The starting design is a 124-residue nanobody set against a bacterial DNA-binding protein.

Target sequence: MADDHAEIEKTFNEAVNMAPAELEKFLDTDDSKRVGWKGEDGDGKGESVGHASGRRIVEIKRTKKADRSDDDYKHMKKVVSYVHRHLAQGGPAKDVEHSDWRYSLMNWGHDPLK

Starting design: QVQLQESGGGLVQAGGSLRLSCTTSGFIDRRSALSWFRQAPGEEREFVGAIFPSTGYTDYADSVKGRFTISRDNAKNTFYLQMNSLKTEDTAVYYCAKLTIRRVGGSYYLKTYWGQGTQVTVSS

Backbone model:
């Protein structure tokens, strides 16, 4: 338990390279709200999984380590997995700065340009 | 100018093991991902796993978790795919790849460097 949480925290802090205030500011942008999977409702409306994840990441980063829940640690693991998988699979060849790939990663707390 | 070379492919019986190697020319910078992909006949190329040199973090596709392990030789520009408990479904050409972000003329580009592939055949 304690050793598992410490490893999760280490990998989470390495994967999330955006500060809470920086991420929160990005989550207010149209690009952040536009990108990402919107669930299985079929019409693409509502909040994307990535945008919701970003809001959850801000909450976790602002939660004292001792107060983090099991659900927080589950989400932290999901963030680490998402970020690494999408970095390893790649994105668009050109204009990475203005790409949906970058914006999706940023919703998960990672800016690939840093 | 980055070149990748796979080796270690071959024929192996189901349940067996095989270790693939990927040697890279040039630097493995900290923003790179070193990945393995595979492609079976008539299928799309699929992600197998990756190692991130800066942190040592590894990630694997669900289909290979617990059976495959990626590692890196710190003294060499080489990384490995150890494949255990092989199944006939693992038959494919295996490719190593390096993904990196380059800045050219103020713009950012994603560049993928591919090896030529090595055949792995798992017989029943």
């Amino acid at each position: 338990m304690a050793d598992d949480h410490a490893e999760i925290e280490k990998t989470f802090n390495e994967a999330v390279n955006m500060a809470p205030a920086e991420l929160e500011k990005f989550l207010d942008t149209d690009d952040s709200k536009r990108v990402g999977w919107k669930g299985e409702d079929g019409d693409g409306k509502g909040e994307s999984v990535g945008h919701a994840s970003g809001r959850r990441i801000v909450e976790i980063k602002r939660t004292k380590k001792a107060d983090r829940s099991d659900d927080d640690y589950k989400h932290m693991k999901k963030v680490v997995s998402y970020v690494h998988r999408h970095l390893a699979q790649g994105g668009p060849a050109k204009d990475v700065e203005h790409s949906d790939w970058r914006y999706s990663l940023m919703n998960w707390g990672h800016d690939p340009l840093k | 100018q980055v070149q990748l070379q796979e080796s270690g492919g071959g024929l192996v019986q189901a349940g067996g093991s095989l270790r693939l190697s990927c040697t890279t020319s040039g630097f493995i910078d900290r923003r790179s991902a070193l990945s393995w992909f595979r492609q079976a006949p008539g299928e799309e190329r699929e992600f197998v796993g990756a190692i991130f040199p800066s942190t040592g973090y590894t990630d694997y596709a669900d289909s290979v978790k617990g059976r495959f392990t990626i590692s890196r030789d710190n003294a060499k520009n080489t990384f490995y795919l150890q494949m255990n408990s092989l199944k006939t479904e693992d038959t494919a050409v295996y490719y190593c790849a390096k993904l990196t972000i380059r800045r050219v003329g103020g713009s950012y580009y994603l560049k993928t460097y591919w090896g030529q592939g090595t055949q792995v055949t798992v017989s029943s």

Numbering is sequential along each chain, not by an antibody scheme, and residues belong to the binder unless marked as the target's. All structures and binding effects here are computed and would need confirming by experiment.

CDR2 lies against the target's helices, with Phe52 and Tyr57 meeting target His84 and Asp59 forming a salt bridge to target Arg85. Ala33 and framework Phe47 rest on target Ala88. CDR3 follows the target loop from Gly90 to Val96, where Tyr108 and Leu110 make backbone hydrogen bonds.

## Round 1: Tyr108

The edit is tryptophan in place of Tyr108, a CDR3 residue that pairs with the backbone of target Asp95 and Val96 and leans on target Val96 and Leu113. The sequence containing it is predicted to bind more tightly and becomes the working design.

Trp108 keeps the backbone bonds and target Leu113, though not the packing against target Val96. Leu110 gains target Trp101, while Ile101 leaves target Pro112 and Leu113. The larger ring may seat the loop more favorably.

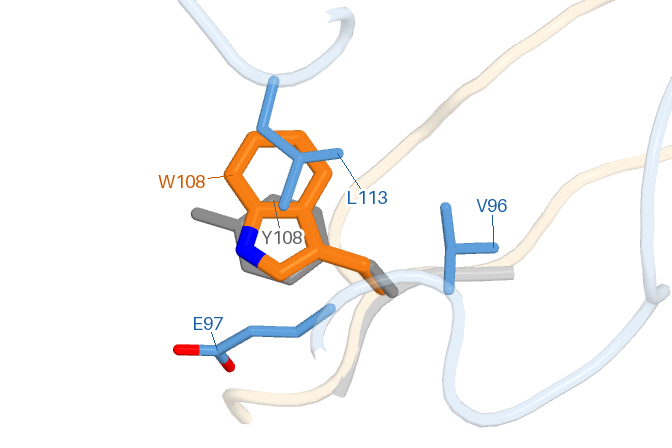
Tryptophan (orange) in place of Tyr108 (gray), with target Val96, Glu97 and Leu113 in blue. Here and below, any dashes link polar atoms that lie close in one sampled model; the discussion ignores those that don't recur across predictions.

## Round 2: Val104

Isoleucine goes in place of Val104, a CDR3 residue with no lasting target contact. Relative to the working design, this seems to leave predicted complex formation about the same, and valine stays. Isoleucine finds no partner either, which probably explains why the extra carbon matters little.

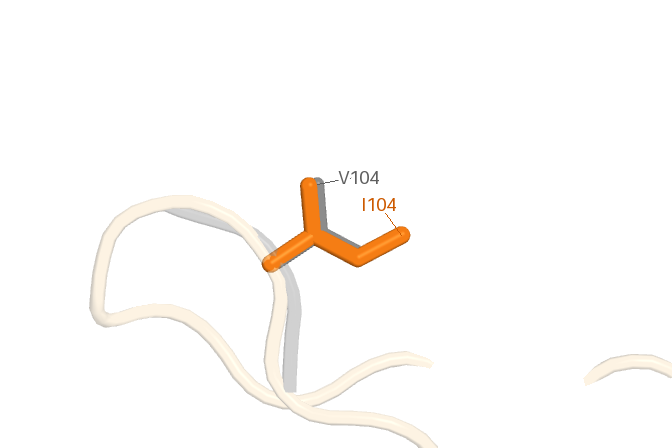
Isoleucine in place of Val104, with no target residue near enough to draw.

## Round 3: Thr55

Serine goes in place of Thr55, which sits in CDR2 against target Glu14. What this produces is weaker predicted binding, so threonine stays. Serine only grazes target Glu14 and His84, suggesting that threonine's methyl group helps fill the space beside the helix.

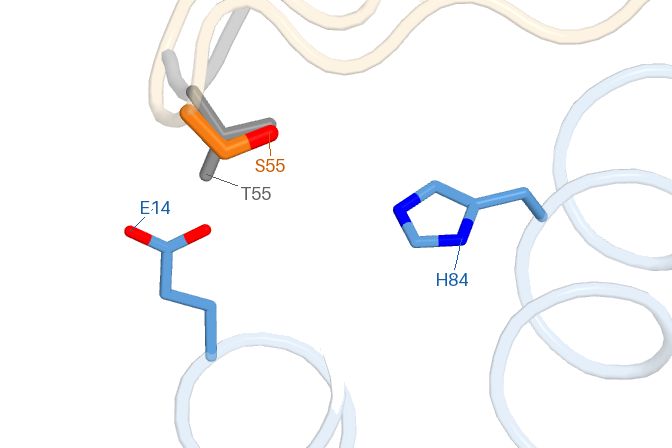
Serine in place of Thr55, with target Glu14 and His84.

## Round 4: Arg30 and Ser35

CDR1 takes glutamate in place of Arg30 and aspartate in place of Ser35. Arg30 hydrogen-bonds to the backbone of target Lys114, and Ser35 just brushes target Ala88. The variant is predicted to engage the target far less strongly than the working design and is dropped.

No reliable bound arrangement emerges. Losing the arginine's bond or burying a charge near target Ala88 could be responsible, but the two edits cannot be separated.

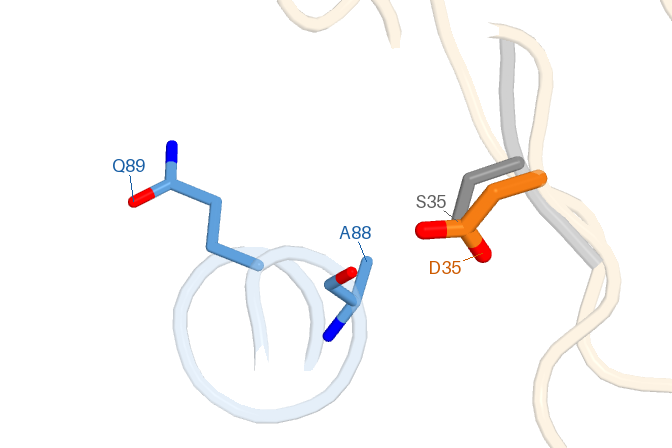
Aspartate in place of Ser35, with target Ala88 and Gln89.

## Round 5: Ser35

Tryptophan goes in place of Ser35, at the same light contact with target Ala88. This sequence is predicted to bind far more loosely, and serine stays. The binder cannot be placed with confidence. Plausibly this spot has too little room for so large a ring.

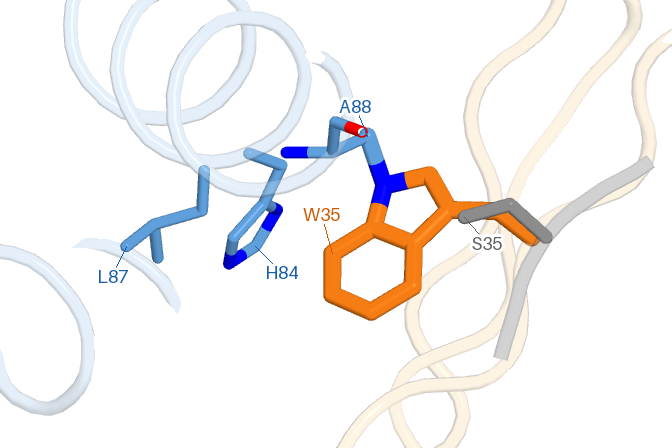
Tryptophan in place of Ser35, with target His84, Leu87 and Ala88.

## Round 6: Thr112

The edit is serine in place of Thr112, a CDR3 residue without a consistent target contact. Relative to the working design, it seems to favor computed complex formation, and it is carried forward.

Ser112 also stays off the target, but Ile101 regains target Pro112. The benefit may be indirect, through the way CDR3 settles.

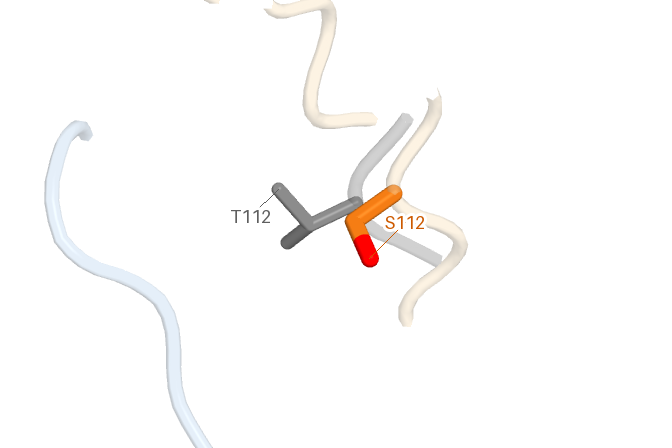
Serine in place of Thr112, with no target residue near enough to draw.

## Round 7: Arg31

Aspartate goes in place of Arg31, which reaches from CDR1 to hydrogen-bond with the backbone of target Leu113. The result is weaker predicted binding, so arginine stays.

Asp31 holds no stable contact, Tyr57 loses target Thr11, and Lys65 comes near the like charge of target Arg85. Ala33 and Asp59 gain some packing, apparently too little to compensate. Aspartate is short and cannot donate a hydrogen bond from its side chain as arginine can, a likely reason for the loss.

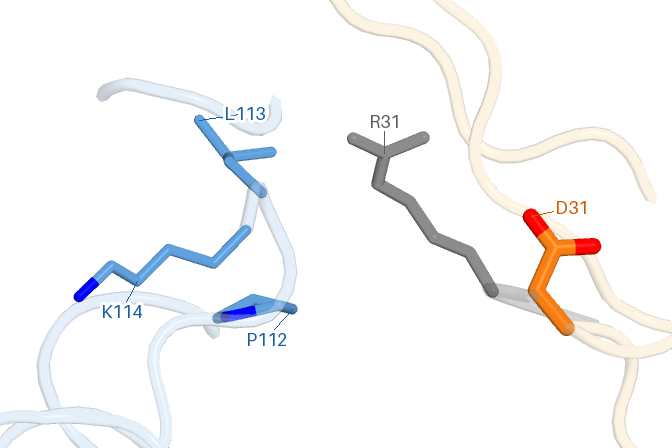
Aspartate in place of Arg31, with target Pro112, Leu113 and Lys114.

## Round 8: Phe52

Aspartate goes in place of Phe52, whose CDR2 ring covers target His84, Leu87 and Ala88. The variant is expected to engage the target less strongly than the working design and is set aside.

Asp52 touches and hydrogen-bonds to target His84 but leaves the other two, although Ala33 picks up target Ala88. A polar bond seems a poor exchange for covering this largely nonpolar patch.

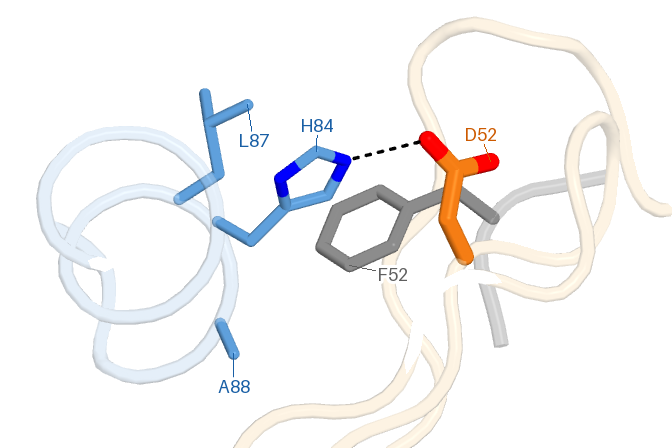
Aspartate in place of Phe52, with target His84, Leu87 and Ala88.

## Round 9: Thr55 and Leu99

This round puts tyrosine in place of Thr55 and glutamine in place of Leu99. Thr55 rests on target Glu14, while Leu99, in CDR3, skims target Leu87 through Gly90. The sequence containing both is predicted to bind far more loosely, and neither is kept.

Tyr55 meets target Glu14 and His110, and Gln99 meets target Gly90. However, target Arg85 loses its salt bridge with Asp59 and its hydrogen bond to the Tyr60 backbone. That loss probably outweighs the new packing, though either edit could cause it.

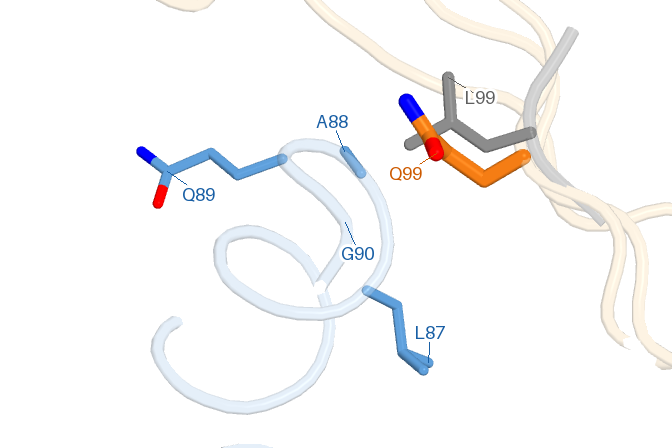
Glutamine in place of Leu99, with target Leu87, Ala88, Gln89 and Gly90.

## Round 10: Tyr57

Histidine goes in place of Tyr57, the CDR2 residue spanning target Thr11, Val80 and His84. Relative to the working design, this seems to disfavor modelled complex formation strongly, so tyrosine stays.

His57 retains target Thr11 and His84 and hydrogen-bonds to target Glu14, but it loses target Val80, and Thr55 slips off target Glu14. The smaller, more polar ring may bridge the helices less well.

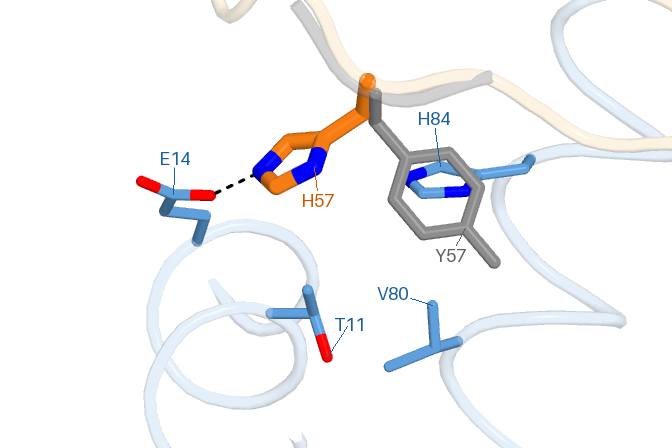
Histidine in place of Tyr57, with target Thr11, Glu14, Val80 and His84.

## Round 11: Arg30 and Phe52

The edits are leucine in place of Arg30, now only brushing target Lys114, and asparagine in place of Phe52, which covers target His84, Leu87 and Ala88. What they produce is much weaker predicted binding, and both are dropped.

Leu30 has no lasting contact. Asn52, like aspartate before it, hydrogen-bonds to target His84 and gives up the nonpolar pair. This again suggests a need for the ring, though the share due to Leu30 is unknown.

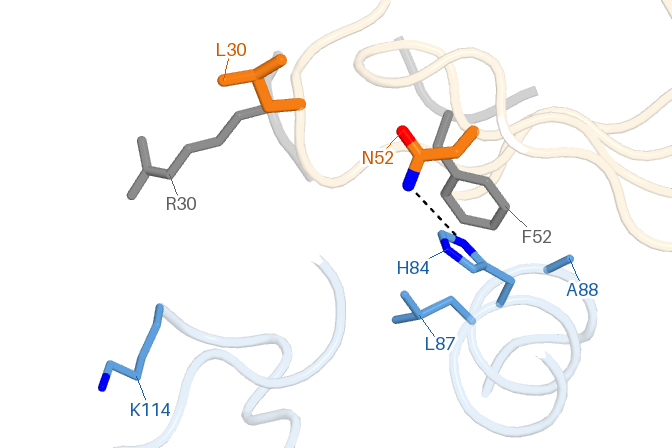
Asparagine in place of Phe52 and leucine in place of Arg30, with target His84, Leu87, Ala88 and Lys114.

## Round 12: Leu99

Aspartate goes in place of Leu99, which lies lightly along target Leu87 through Gly90. The variant is predicted to engage the target far less strongly than the working design, and leucine stays. There is no dependable pose to inspect, but a charge in this uncharged spot may shed water without finding a partner.

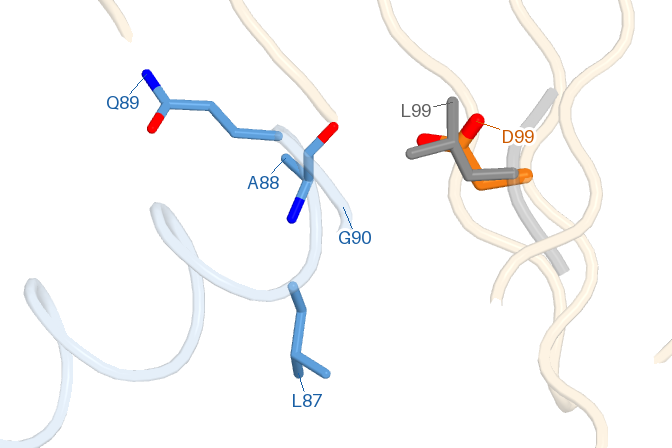
Aspartate in place of Leu99, overlaid on the earlier design's pose, with target Leu87, Ala88, Gln89 and Gly90.

## Round 13: Thr55

Valine goes in place of Thr55, beside target Glu14. The sequence containing it is computed to bind far more loosely, and threonine stays.

The binder's placement becomes uncertain, so contacts offer no explanation. Valine has threonine's shape without its hydroxyl. Taken with the serine result, this suggests that the position uses both the hydroxyl and the methyl group.

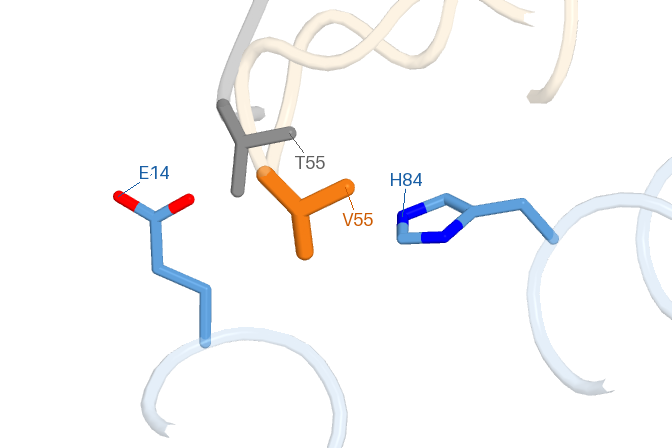
Valine in place of Thr55, overlaid on the earlier design's pose, with target Glu14 and His84.

## Round 14: Ala33 and Tyr109

This round puts isoleucine in place of Ala33 in CDR1 and glutamate in place of Tyr109 in CDR3. Ala33 grazes target Ala88, and Tyr109 lies against target Lys94. Relative to the working design, the pair seems to favor predicted complex formation, and both are carried forward.

Ile33 presses on target Leu87 and Ala88, while Phe52 gives up the latter. Glu109 stays against target Lys94 and adds a salt bridge to it. Fuller nonpolar packing and charge pairing could each help, but neither is tested alone.

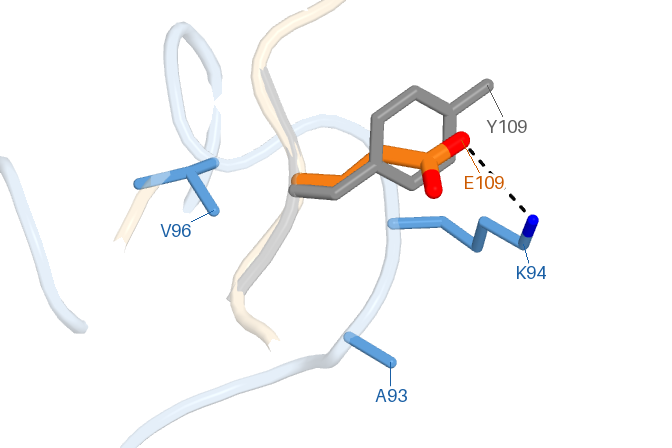
Glutamate in place of Tyr109, with target Ala93, Lys94 and Val96.

## Round 15: Ser107

Glycine goes in place of Ser107, a CDR3 residue in faint contact with target Asp95. What this produces is essentially unaltered predicted binding, and serine stays.

Gly107 makes no stable contact, and the salt bridge from Glu109 to target Lys94 disappears. That this costs so little cautions against crediting the previous gain to the bridge alone.

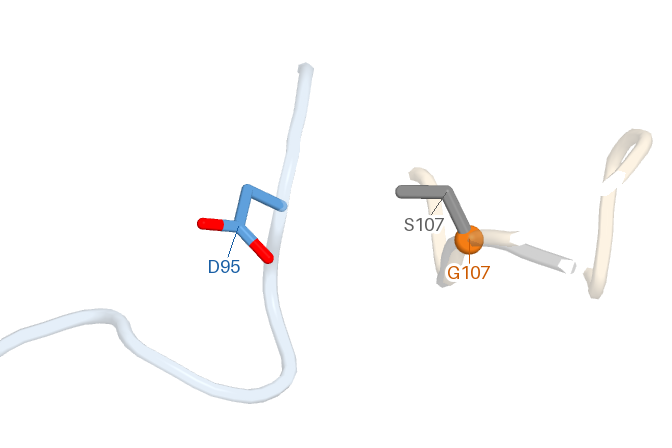
Glycine in place of Ser107, with target Asp95.

## Round 16: Tyr57

Histidine goes in place of Tyr57 in the updated working design, where the tyrosine still spans target Thr11, Val80 and His84. The variant is predicted to engage the target far less strongly and is not kept. His57 again gains a hydrogen bond to target Glu14 and loses target Val80, supporting the idea that tyrosine's reach matters.

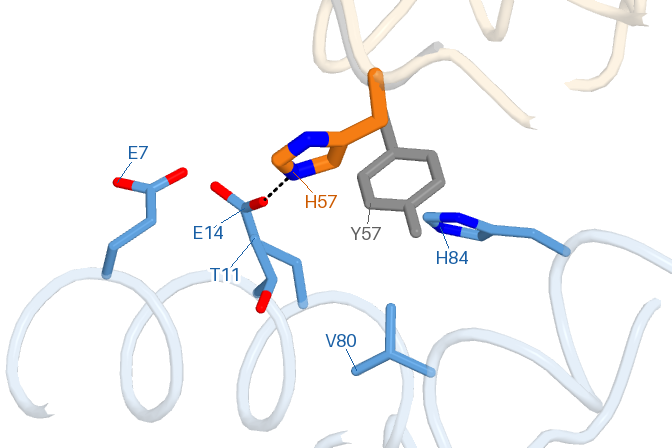
Histidine in place of Tyr57, with target Glu7, Thr11, Glu14, Val80 and His84.

## The final design and what the target wants

The best design overall is that of round 14, carrying Ile33, Trp108, Glu109 and Ser112. It is predicted to bind far better than the start, with a confidently modelled interface.

Final design: QVQLQESGGGLVQAGGSLRLSCTTSGFIDRRSILSWFRQAPGEEREFVGAIFPSTGYTDYADSVKGRFTISRDNAKNTFYLQMNSLKTEDTAVYYCAKLTIRRVGGSWELKSYWGQGTQVTVSS

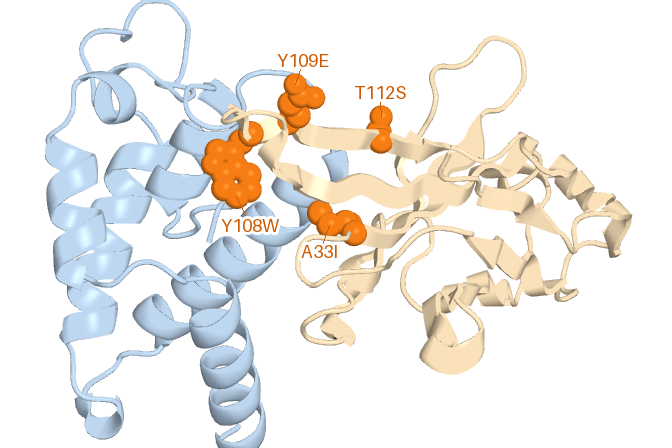
The final complex, with the target in pale blue, the binder in pale orange and side chains that differ from the start as orange spheres.

Against the target's helices, the predictions favor aromatic rings at Phe52 and Tyr57, threonine at position 55, and Asp59 and the Tyr60 backbone holding target Arg85. Along the target's loops, they favor backbone pairing through Trp108 and Leu110, a large ring at position 108, and Arg31 reaching target Leu113. Nonpolar Ile33 over target Leu87 and Ala88 and acidic Glu109 beside target Lys94 are favored as a pair.

Positions 104 and 107 appear to tolerate modest edits. The predictions argue against bulk at position 35, acidic side chains at 31, 52, 99 and possibly 35, and giving up aromatic coverage of the helices in exchange for a hydrogen bond.